The starting design was a nanobody set against CutA, a divalent-cation tolerance protein from Euryarchaeota. Its structures and the binding outcomes described here are all predictions, with no affinity measurements behind them.

Target sequence: MEKPTLVYTTFPNFETAKSIVGYLLEKKMIACANLREHEAHYFNDGDVSINTEIGAFLKTTENRWISLKDMINEIHPLETPAILKINIDDSNDEFKNWILNIIK

Starting nanobody: EVQLVESGGGVVQPGGSLRLSCAASGFTFSSYAMSWVRQAPGKGPEWVSSISKKGLLGYYADSVKGRFTISRDNSKNTLYLQMNSLRPEDTALYYCAREGSHHSGAYLKSSQGTLVTVSS

This is the structural model for those sequences.
């Protein structure tokens, strides 16, 4: 039985995030995405840098994970973006079935 | 040394067109997404457009979508911005930037730029 999974990545701005998410939706790599603005705190050349990013939770399936990861790597604006798979232990059946039906 | 050199700016009437170029050297150009950023007089920097490392997808600020086209030629280490239907509001210093490796906002800052003036 096919299982849903989450994929997390980040984008520099909403316009880029919306363009990439639109492309992924059209290719049926994801069923939906949640986009949220956040501050990123990270080391950059020995100092802590802070800037605004868009976090993206992508709802997809285990079967799509490899293809989705590869596609994001190809089109992502960063050289080495974070692309994290987050396993889903359990979910409500109606939402799971909706994801599986959208992606097929 | 990493260098980005812009060209192609000038004075043009509203409705006109310009094509900007950015010559890159000192790094593996094809490994990075590239951006155009502009700065109008008395204003802060404004992101205009970005293009993925292989040129598969271009991304645009809403203010320029449909009028501007970003492209790249990785064999020539060159980034382009085709600007059509120019408006007075597009008047700015335009510069190219290399996208960051792991986080957005870590642009290579070569800020010579090329000036675009749109006036009647």
């Amino acid at each position: 039985m096919e299982k849903p999974t989450l994929v997390y990545t980040t984008f520099p701005n909403f316009e880029t995030a919306k363009s990439i998410v639109g492309y992924l939706l059209e290719k049926k790599m994801i069923a939906c995405a949640n986009l949220r603005e956040h501050e990123a705190h990270y080391f950059n050349d020995g100092d802590v840098s802070i800037n605004t990013e868009i976090g993206a939770f992508l709802k997809t399936t285990e079967n799509r994970w490899i293809s989705l990861k590869d596609m994001i790597n190809e089109i992502h604006p960063l050289e080495t973006p974070a692309i994290l798979k987050i396993n889903i232990d359990d979910s409500n059946d109606e939402f799971k079935n909706w994801i599986l039906n959208i992606i097929k | 040394e990493v260098q980005l050199v812009e060209s192609g700016g000038g004075v043009v009437q509203p409705g006109g067109s310009l094509r900007l170029s950015c010559a890159a050297s000192g790094f593996t150009f094809s490994s990075y997404a590239m951006s155009w950023v502009r700065q109008a007089p008395g204003k802060g920097p404004e992101w205009v457009s970005s293009i993925s490392k292989k040129g598969l997808l271009g991304y645009y600020a809403d203010s320029v979508k449909g009028r501007f086209t970003i492209s790249r030629d990785n064999s020539k280490n060159t980034l382009y911005l085709q600007m059509n239907s120019l408006r007075p509001e597009d008047t700015a210093l335009y510069y190219c930037a290399r996208e960051g490796s792991h986080h957005s906002g870590a642009y290579l800052k070569s800020s010579q730029g090329t000036l675009v003036t749109v006036s009647s």

Residues are numbered sequentially along each chain, not by an antibody scheme. The nanobody's CDR2 region lay across a helical patch, where its Ser52, Leu56, Leu57 and Tyr59 together covered target Thr16, Ser19, Ile20, Tyr23 and Ile75, and its Lys54 paired with target Glu74. In CDR1, Tyr32 and Ala33 rested on target Glu79 and Pro77. CDR3 followed that same target loop, with binder Ser101 and His102 bonding to the Glu79–Thr80 stretch, while binder His103 and Ser104 reached target Pro12, Tyr42, Asn51 and Glu53. Framework Trp47 leaned on target Asn13 and Glu15. Each step was made on the best design so far, called the template, and compared with it.

## Step 1: K53R+Y59F

K53R+Y59F left predicted binding about the same, and the template stayed. Binder Arg53 bonded to the backbone of target Asn73 and Leu78, where the lysine had reached Glu79. Binder Phe59 still covered target Thr16, Ser19 and Ile20 but, lacking a hydroxyl, lost the hydrogen bond to the Ile75 backbone. The two changes may have been minor or may have cancelled.

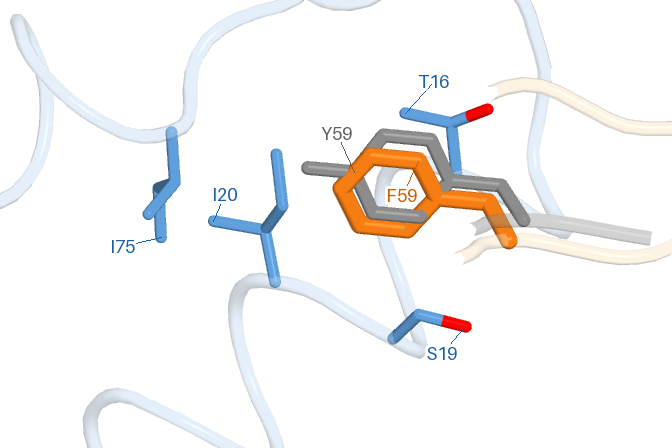
Y59F beside target Thr16, Ser19, Ile20 and Ile75, with the old side chain gray, the new one orange and the target blue. Dashes in these pictures mark polar contacts in a single prediction; the description keeps to bonds found in a majority of the models.

## Step 2: A33F+H103M

A33F+H103M was predicted to impair binding and was dropped. Binder Ala33 had sat against target Pro77, and binder His103 had touched target Tyr42 while hydrogen-bonding to Glu53. The variant could not be placed reliably. Crowding by the phenylalanine and loss of the histidine's polar bond were both plausible causes.

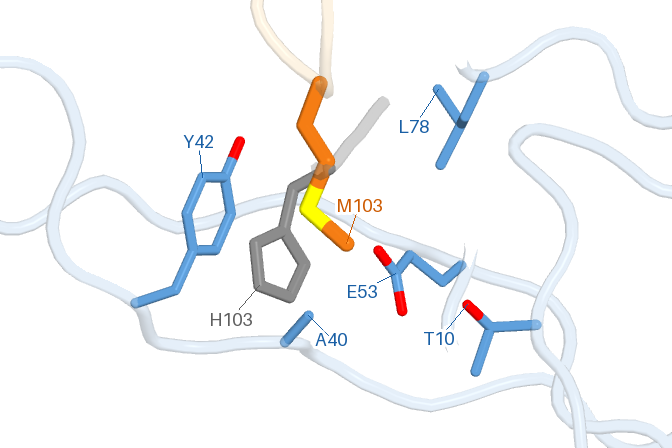
H103M among target Thr10, Ala40, Tyr42, Glu53 and Leu78.

## Step 3: H102A

With H102A the modelled interaction got much stronger, and this became the template. Binder His102 had pressed against target Thr80 and hydrogen-bonded to it, whereas alanine only grazed target Glu53, Leu78 and Thr80. Farther away, binder Asp62 gained contact with target Glu15. A large gain despite a lost bond suggested that histidine had been too bulky here, and that trimming it let the binder settle.

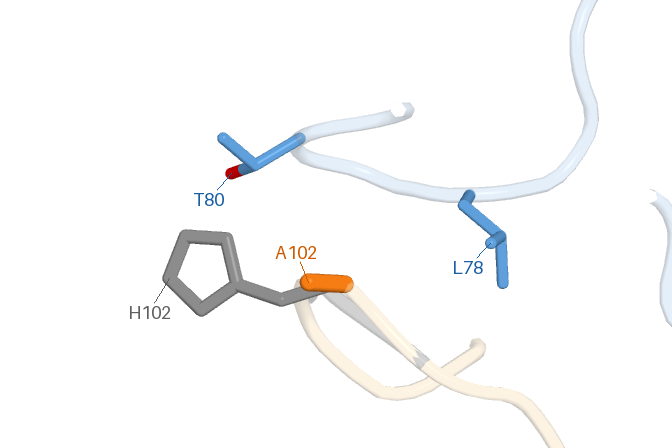
H102A next to target Leu78 and Thr80.

## Step 4: S101G+S104P

S101G+S104P was predicted to improve binding, and both swaps were carried forward. Binder Gly101 kept the backbone-to-backbone bonds with target Glu79 and Thr80 and added a bond from its backbone to Glu79. Binder Ser104 had rested on target Pro12; proline extended this to target Glu53 and Leu78, and its backbone bonded to Asn51. Binder Leu56 lost a contact with target Tyr23. Glycine's flexibility or proline's rigid ring could have helped seat the loop, but the step did not separate them.

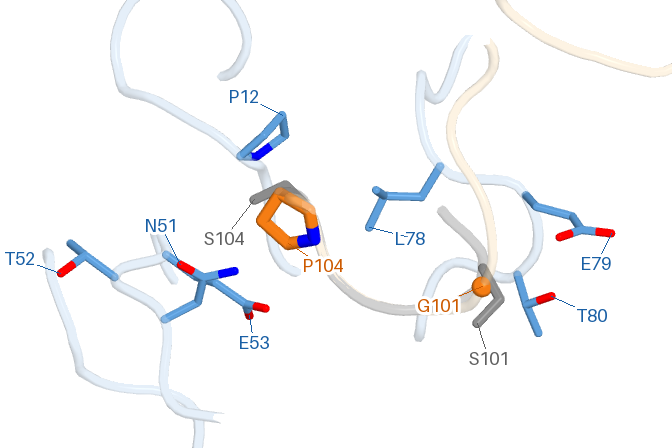
S101G+S104P with target Pro12, Asn51, Glu53, Leu78, Glu79 and Thr80.

## Step 5: S52I+G101S

The modelled interaction got much weaker with S52I+G101S, so neither swap was kept. Binder Ser52 had touched target Ile75, and binder Gly101 had held the backbone of target Glu79 and Thr80. No dependable arrangement emerged for the variant. Both swaps enlarged small residues lying close to the target, so either might have caused crowding.

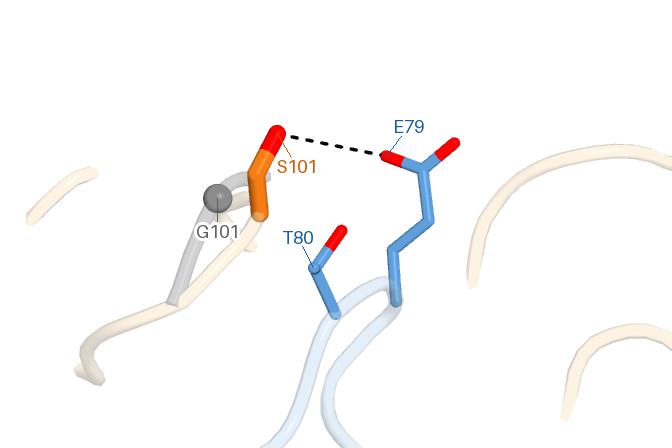
G101S alongside target Glu79 and Thr80.

## Step 6: K53H+L57F

K53H+L57F was predicted to impair binding severely and was discarded. In the template, binder Lys53 now bonded to the backbone of target Asn73, and binder Leu57 lay against target Tyr23 and Ile75. The variant's position was too uncertain to read contacts from. Histidine may have lacked lysine's reach, or phenylalanine may have fitted poorly in the leucine's place.

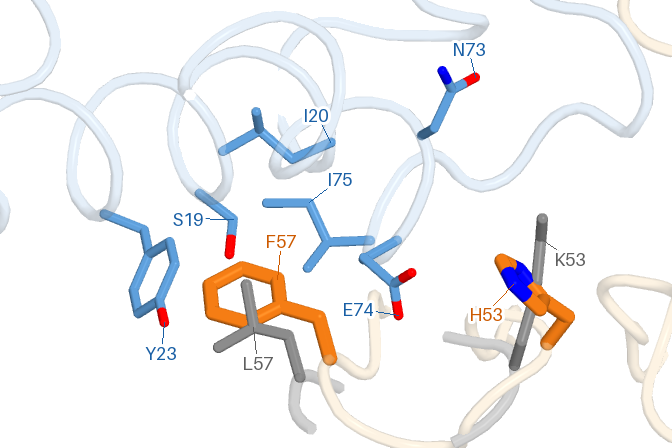
K53H+L57F near target Ser19, Ile20, Tyr23, Asn73, Glu74 and Ile75.

## Step 7: L56I+P104G

After L56I+P104G the modelled interaction got weaker, and the template stood. Binder Ile56 sat more firmly on target Tyr23 and Ile75 than leucine had. Binder Gly104, however, gave up proline's contacts with target Pro12, Glu53 and Asn51 and only brushed Leu78. Binder Tyr32 also lost a hydrogen bond to target Glu79. The emptied, more flexible position 104 was the likelier cause, although it was not isolated.

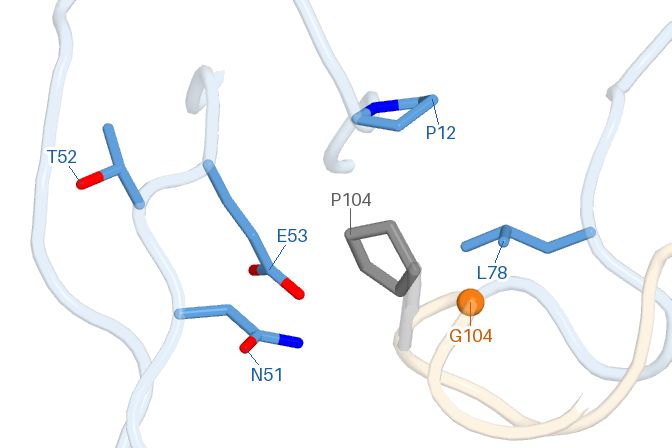
P104G facing target Pro12, Asn51, Thr52, Glu53 and Leu78.

## Step 8: Y59W

Y59W was predicted to impair binding, so tyrosine remained. Binder Trp59 still covered target Thr16, Ser19 and Ile20 and also reached Pro77, but it traded the hydrogen bond to the Ile75 backbone for one to Thr16. Binder Leu57 gained target Ile20, while binder Trp47, Asp62 and His103 lost close contact with target Asn13, Glu15 and Glu53, respectively. The larger ring seemed to gain local contact by shifting the rest of the interface.

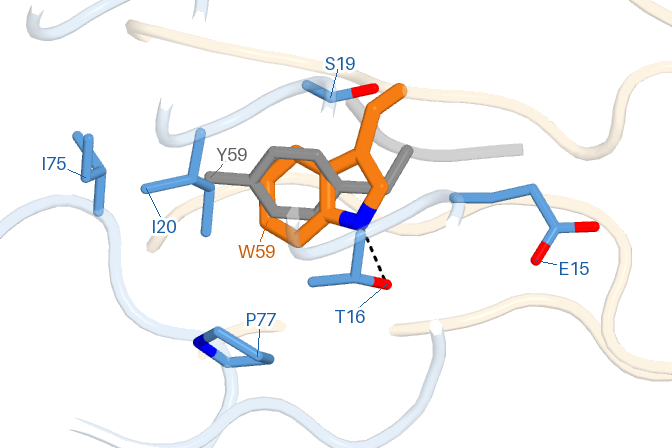
Y59W against target Glu15, Thr16, Ser19, Ile20, Ile75 and Pro77.

## Step 9: P104A

P104A made no appreciable difference to predicted binding, and the template kept its proline. Binder Ala104 lost the ring's contacts with target Glu53 and Leu78, but still touched Pro12, retained the backbone bond to Asn51 and added one to Tyr42. The ring therefore looked dispensable, perhaps because alanine preserved contacts that glycine had lost.

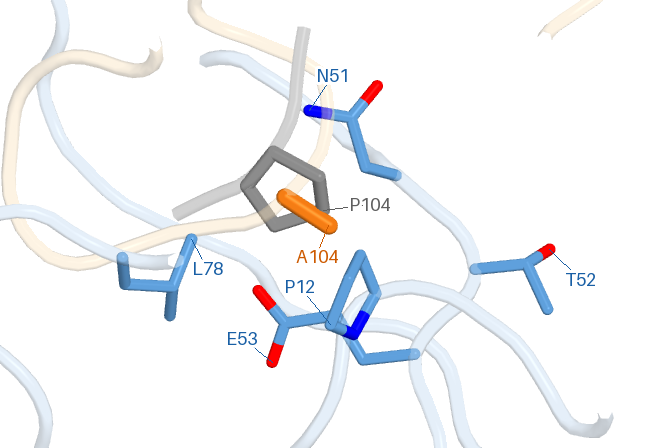
P104A with target Pro12, Asn51, Thr52, Glu53 and Leu78.

## Step 10: Y32P+H103F

Y32P+H103F weakened the modelled interaction and was set aside. Binder Tyr32 had both touched and hydrogen-bonded to target Glu79, whereas proline made no lasting contact. Binder Phe103 kept histidine's contacts with target Tyr42 and Glu53 and added Ala40, but could not hydrogen-bond to Glu53. Each swap took a polar partner away from a target carboxylate, so either could have been costly.

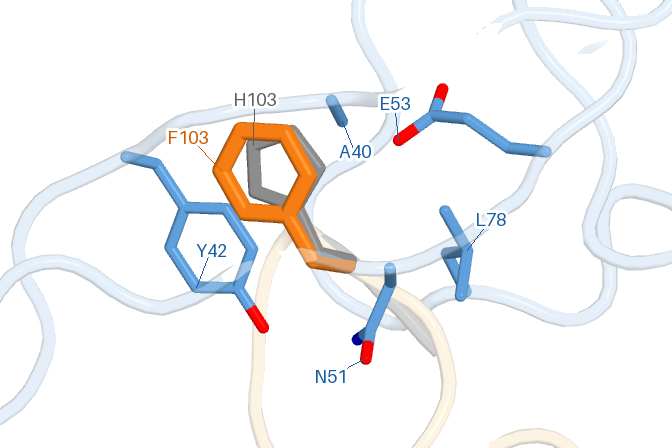
H103F among target Ala40, Tyr42, Asn51, Glu53 and Leu78.

## Step 11: A33S

The single swap A33S was predicted to impair binding and was not retained. Binder Ser33 stayed against target Pro77 and added a hydrogen bond to the backbone of target His76, so the contacts did not explain the result. Possibly the new bond did not repay the cost of removing a hydroxyl from water.

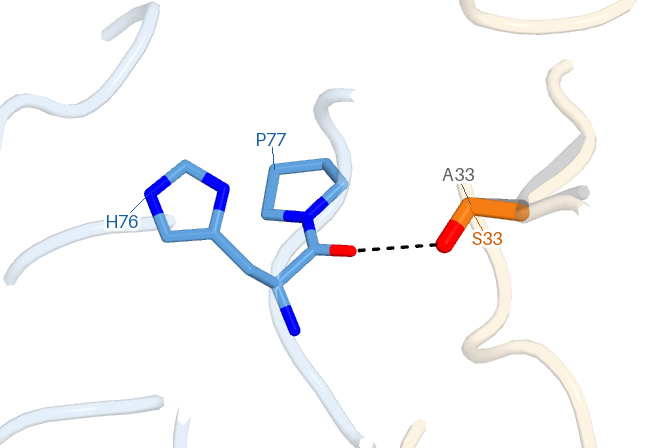
A33S beside target His76 and Pro77.

## Step 12: K53E+A102Y

With K53E+A102Y the modelled interaction got far weaker, and both swaps were dropped. Binder Lys53 had donated a hydrogen bond to the backbone of target Asn73, and binder Ala102 by now sat snugly on target Thr80. The variant had no trustworthy placement. The glutamate may have been repelled by target Glu74 and Glu79, and the tyrosine restored bulk where trimming had helped.

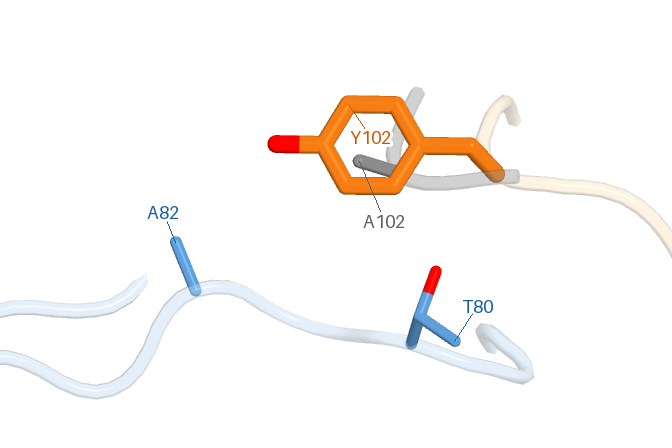
A102Y near target Thr80 and Ala82.

## Step 13: L56I+G100K

L56I+G100K was predicted to improve binding and gave the new template. Binder Ile56 settled onto target Tyr23, which leucine had only skimmed. Binder Lys100, like the glycine before it, hardly met target Glu79, but its neighbours engaged: binder Arg98 formed a salt bridge with Glu79, and binder Glu99 contacted target Leu78. Binder Tyr32 lost its hydrogen bond to Glu79. Lysine may have acted indirectly by reshaping CDR3, though neither swap was tested alone.

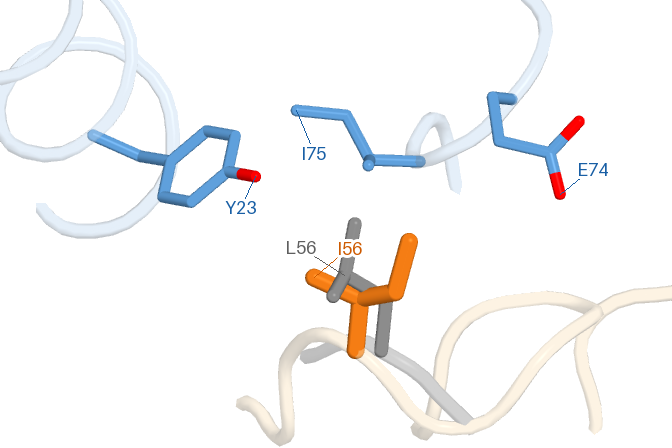
L56I next to target Tyr23, Glu74 and Ile75.

## Step 14: K54R

The modelled interaction was essentially unchanged by K54R, and lysine stayed. Binder Arg54 preserved the salt bridge with target Glu74 and lay more closely against that side chain. Either positive residue appeared to serve, with no evident return on the extra contact.

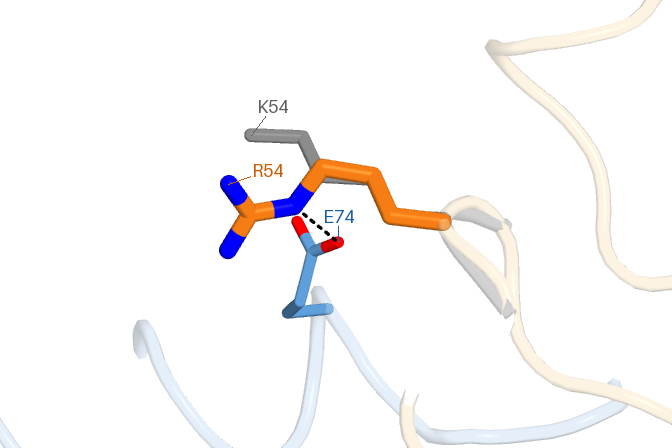
K54R opposite target Glu74.

## Step 15: L57I+G101Y

L57I+G101Y was predicted to impair binding greatly, leaving the template as it was. Binder Ile57 touched target Tyr23 and Ile75 as leucine had. Binder Tyr101 retained the backbone bonds to target Glu79 and Thr80 and added a hydrogen bond to Asp45, while binder Lys53 gained contact with target Glu74. The salt bridge from binder Arg98 to target Glu79 disappeared, however. That loss, or strain from replacing glycine, may have outweighed the additions.

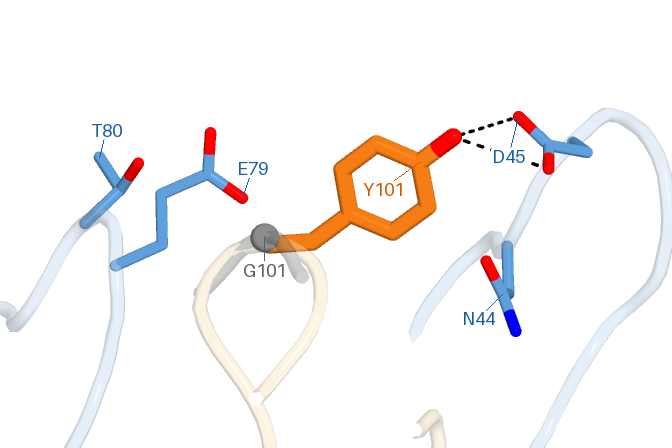
G101Y with target Asn44, Asp45, Glu79 and Thr80.

## Step 16: G101S+P104R

G101S+P104R made the modelled interaction weaker and was not adopted. Binder Arg104 touched target Pro12 and Asn51 and formed hydrogen bonds with Pro12, Tyr42, Asn51 and Thr52, but lost proline's contacts with Glu53 and Leu78. Binder Ser101 lost the backbone bonds to target Glu79 and Thr80, and binder Arg98 lost its salt bridge. New bonds at one end of the loop apparently did not make up for its release at the other.

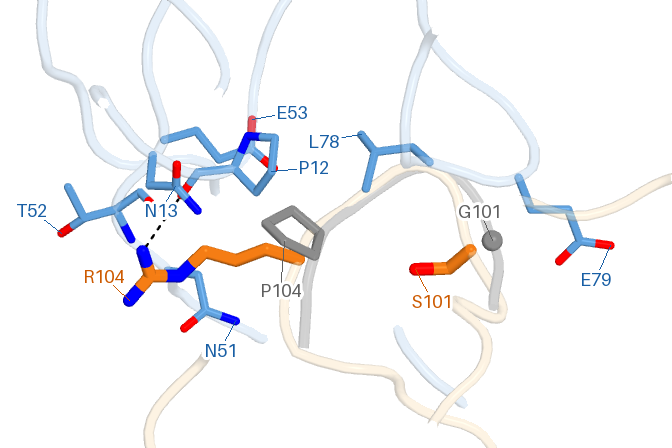
G101S+P104R amid target Pro12, Asn13, Asn51, Thr52, Glu53, Leu78 and Glu79.

## Step 17: Y32I

Y32I was predicted to impair binding, and tyrosine was retained. Binder Tyr32 had lain against target Glu79, which isoleucine scarcely reached. Binder Leu57 also shifted from target Ile75 to Ile20. Since this template already lacked the tyrosine's hydrogen bond, the result suggested that the ring's reach and broad face mattered in themselves.

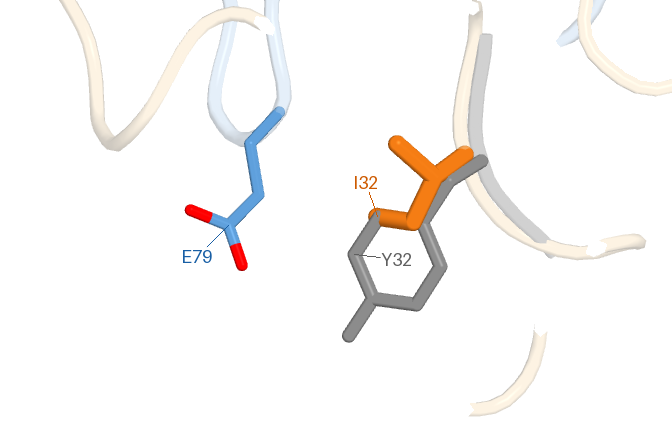
Y32I beside target Glu79.

## Step 18: A102F

The modelled interaction got much weaker with A102F, which was rejected. Binder Phe102 touched target Thr80 just as alanine had, but the salt bridge between binder Arg98 and target Glu79 was lost. Together with step 3, this pointed to a tight space in which a ring disturbed the surrounding loop.

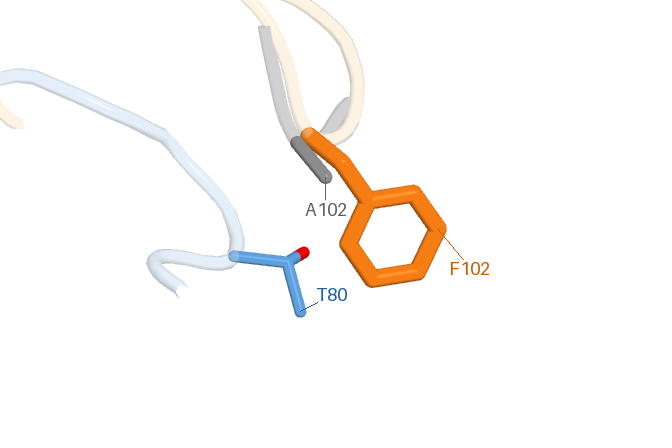
A102F against target Thr80.

## Step 19: G101S+P104S

G101S+P104S was predicted to impair binding sharply, and the template was unchanged. Binder Ser104 held on to target Pro12 and Asn51 but lost Glu53 and Leu78. Binder Ser101 again let go of the backbone of target Glu79 and Thr80, and binder Arg98 lost its salt bridge. The same pair of serines had allowed that backbone pairing in the starting design, so the intervening swaps may have made the loop more dependent on glycine.

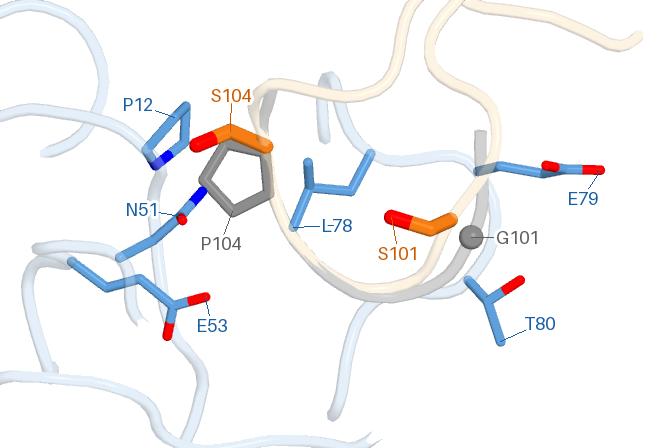
G101S+P104S with target Pro12, Asn51, Glu53, Leu78, Glu79 and Thr80.

## The resulting design and the target's preferences

The best design was the template from step 13, carrying L56I+G100K+S101G+H102A+S104P. Its interface was modelled with confidence, and it was predicted to bind far better than the start.

Final nanobody: EVQLVESGGGVVQPGGSLRLSCAASGFTFSSYAMSWVRQAPGKGPEWVSSISKKGILGYYADSVKGRFTISRDNSKNTLYLQMNSLRPEDTALYYCAREKGAHPGAYLKSSQGTLVTVSS

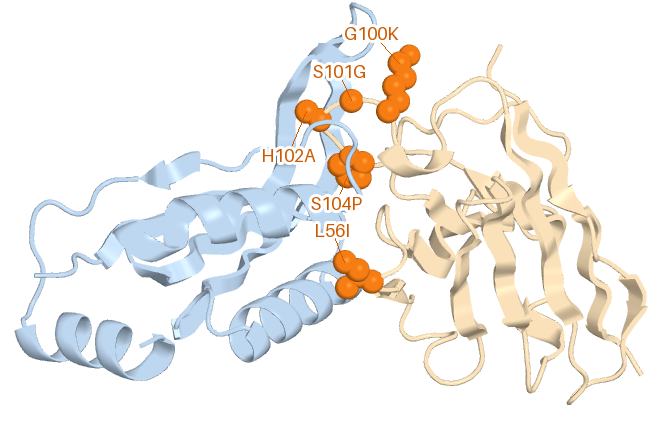
The whole final complex, with the target pale blue, the binder pale orange and the side chains that differ from the start as orange spheres.

The predictions favored a CDR3 lying close along the target's Leu78–Thr80 loop, with binder Gly101 pairing backbone to backbone, a small Ala102 beside it, and Arg98 bridging to target Glu79. Binder His103 offered a ring for target Tyr42 and a polar partner for target Glu53. At binder position 104, proline or alanine suited target Pro12 and Asn51.

In CDR1, the models preferred tyrosine at 32 and a small, nonpolar alanine at 33. On the target helices they favored binder Tyr59 over tryptophan and accepted lysine or arginine at 54 opposite target Glu74. Aliphatic binder residues at 56 and 57 covered target Tyr23 and Ile75, and Ile56 was best carried together with Lys100, since their benefit appeared only as a pair.

The predictions argued most clearly against rings at binder position 102, serine at 33, isoleucine at 32 and tryptophan at 59. Paired swaps also cautioned, less directly, against replacing Gly101 or His103, enlarging 33 or 52, making 53 acidic, and putting phenylalanine at 57 or glycine at 104. Extra local contacts repeatedly failed to improve predicted binding when they came with a looser hold on the target's Glu79 loop.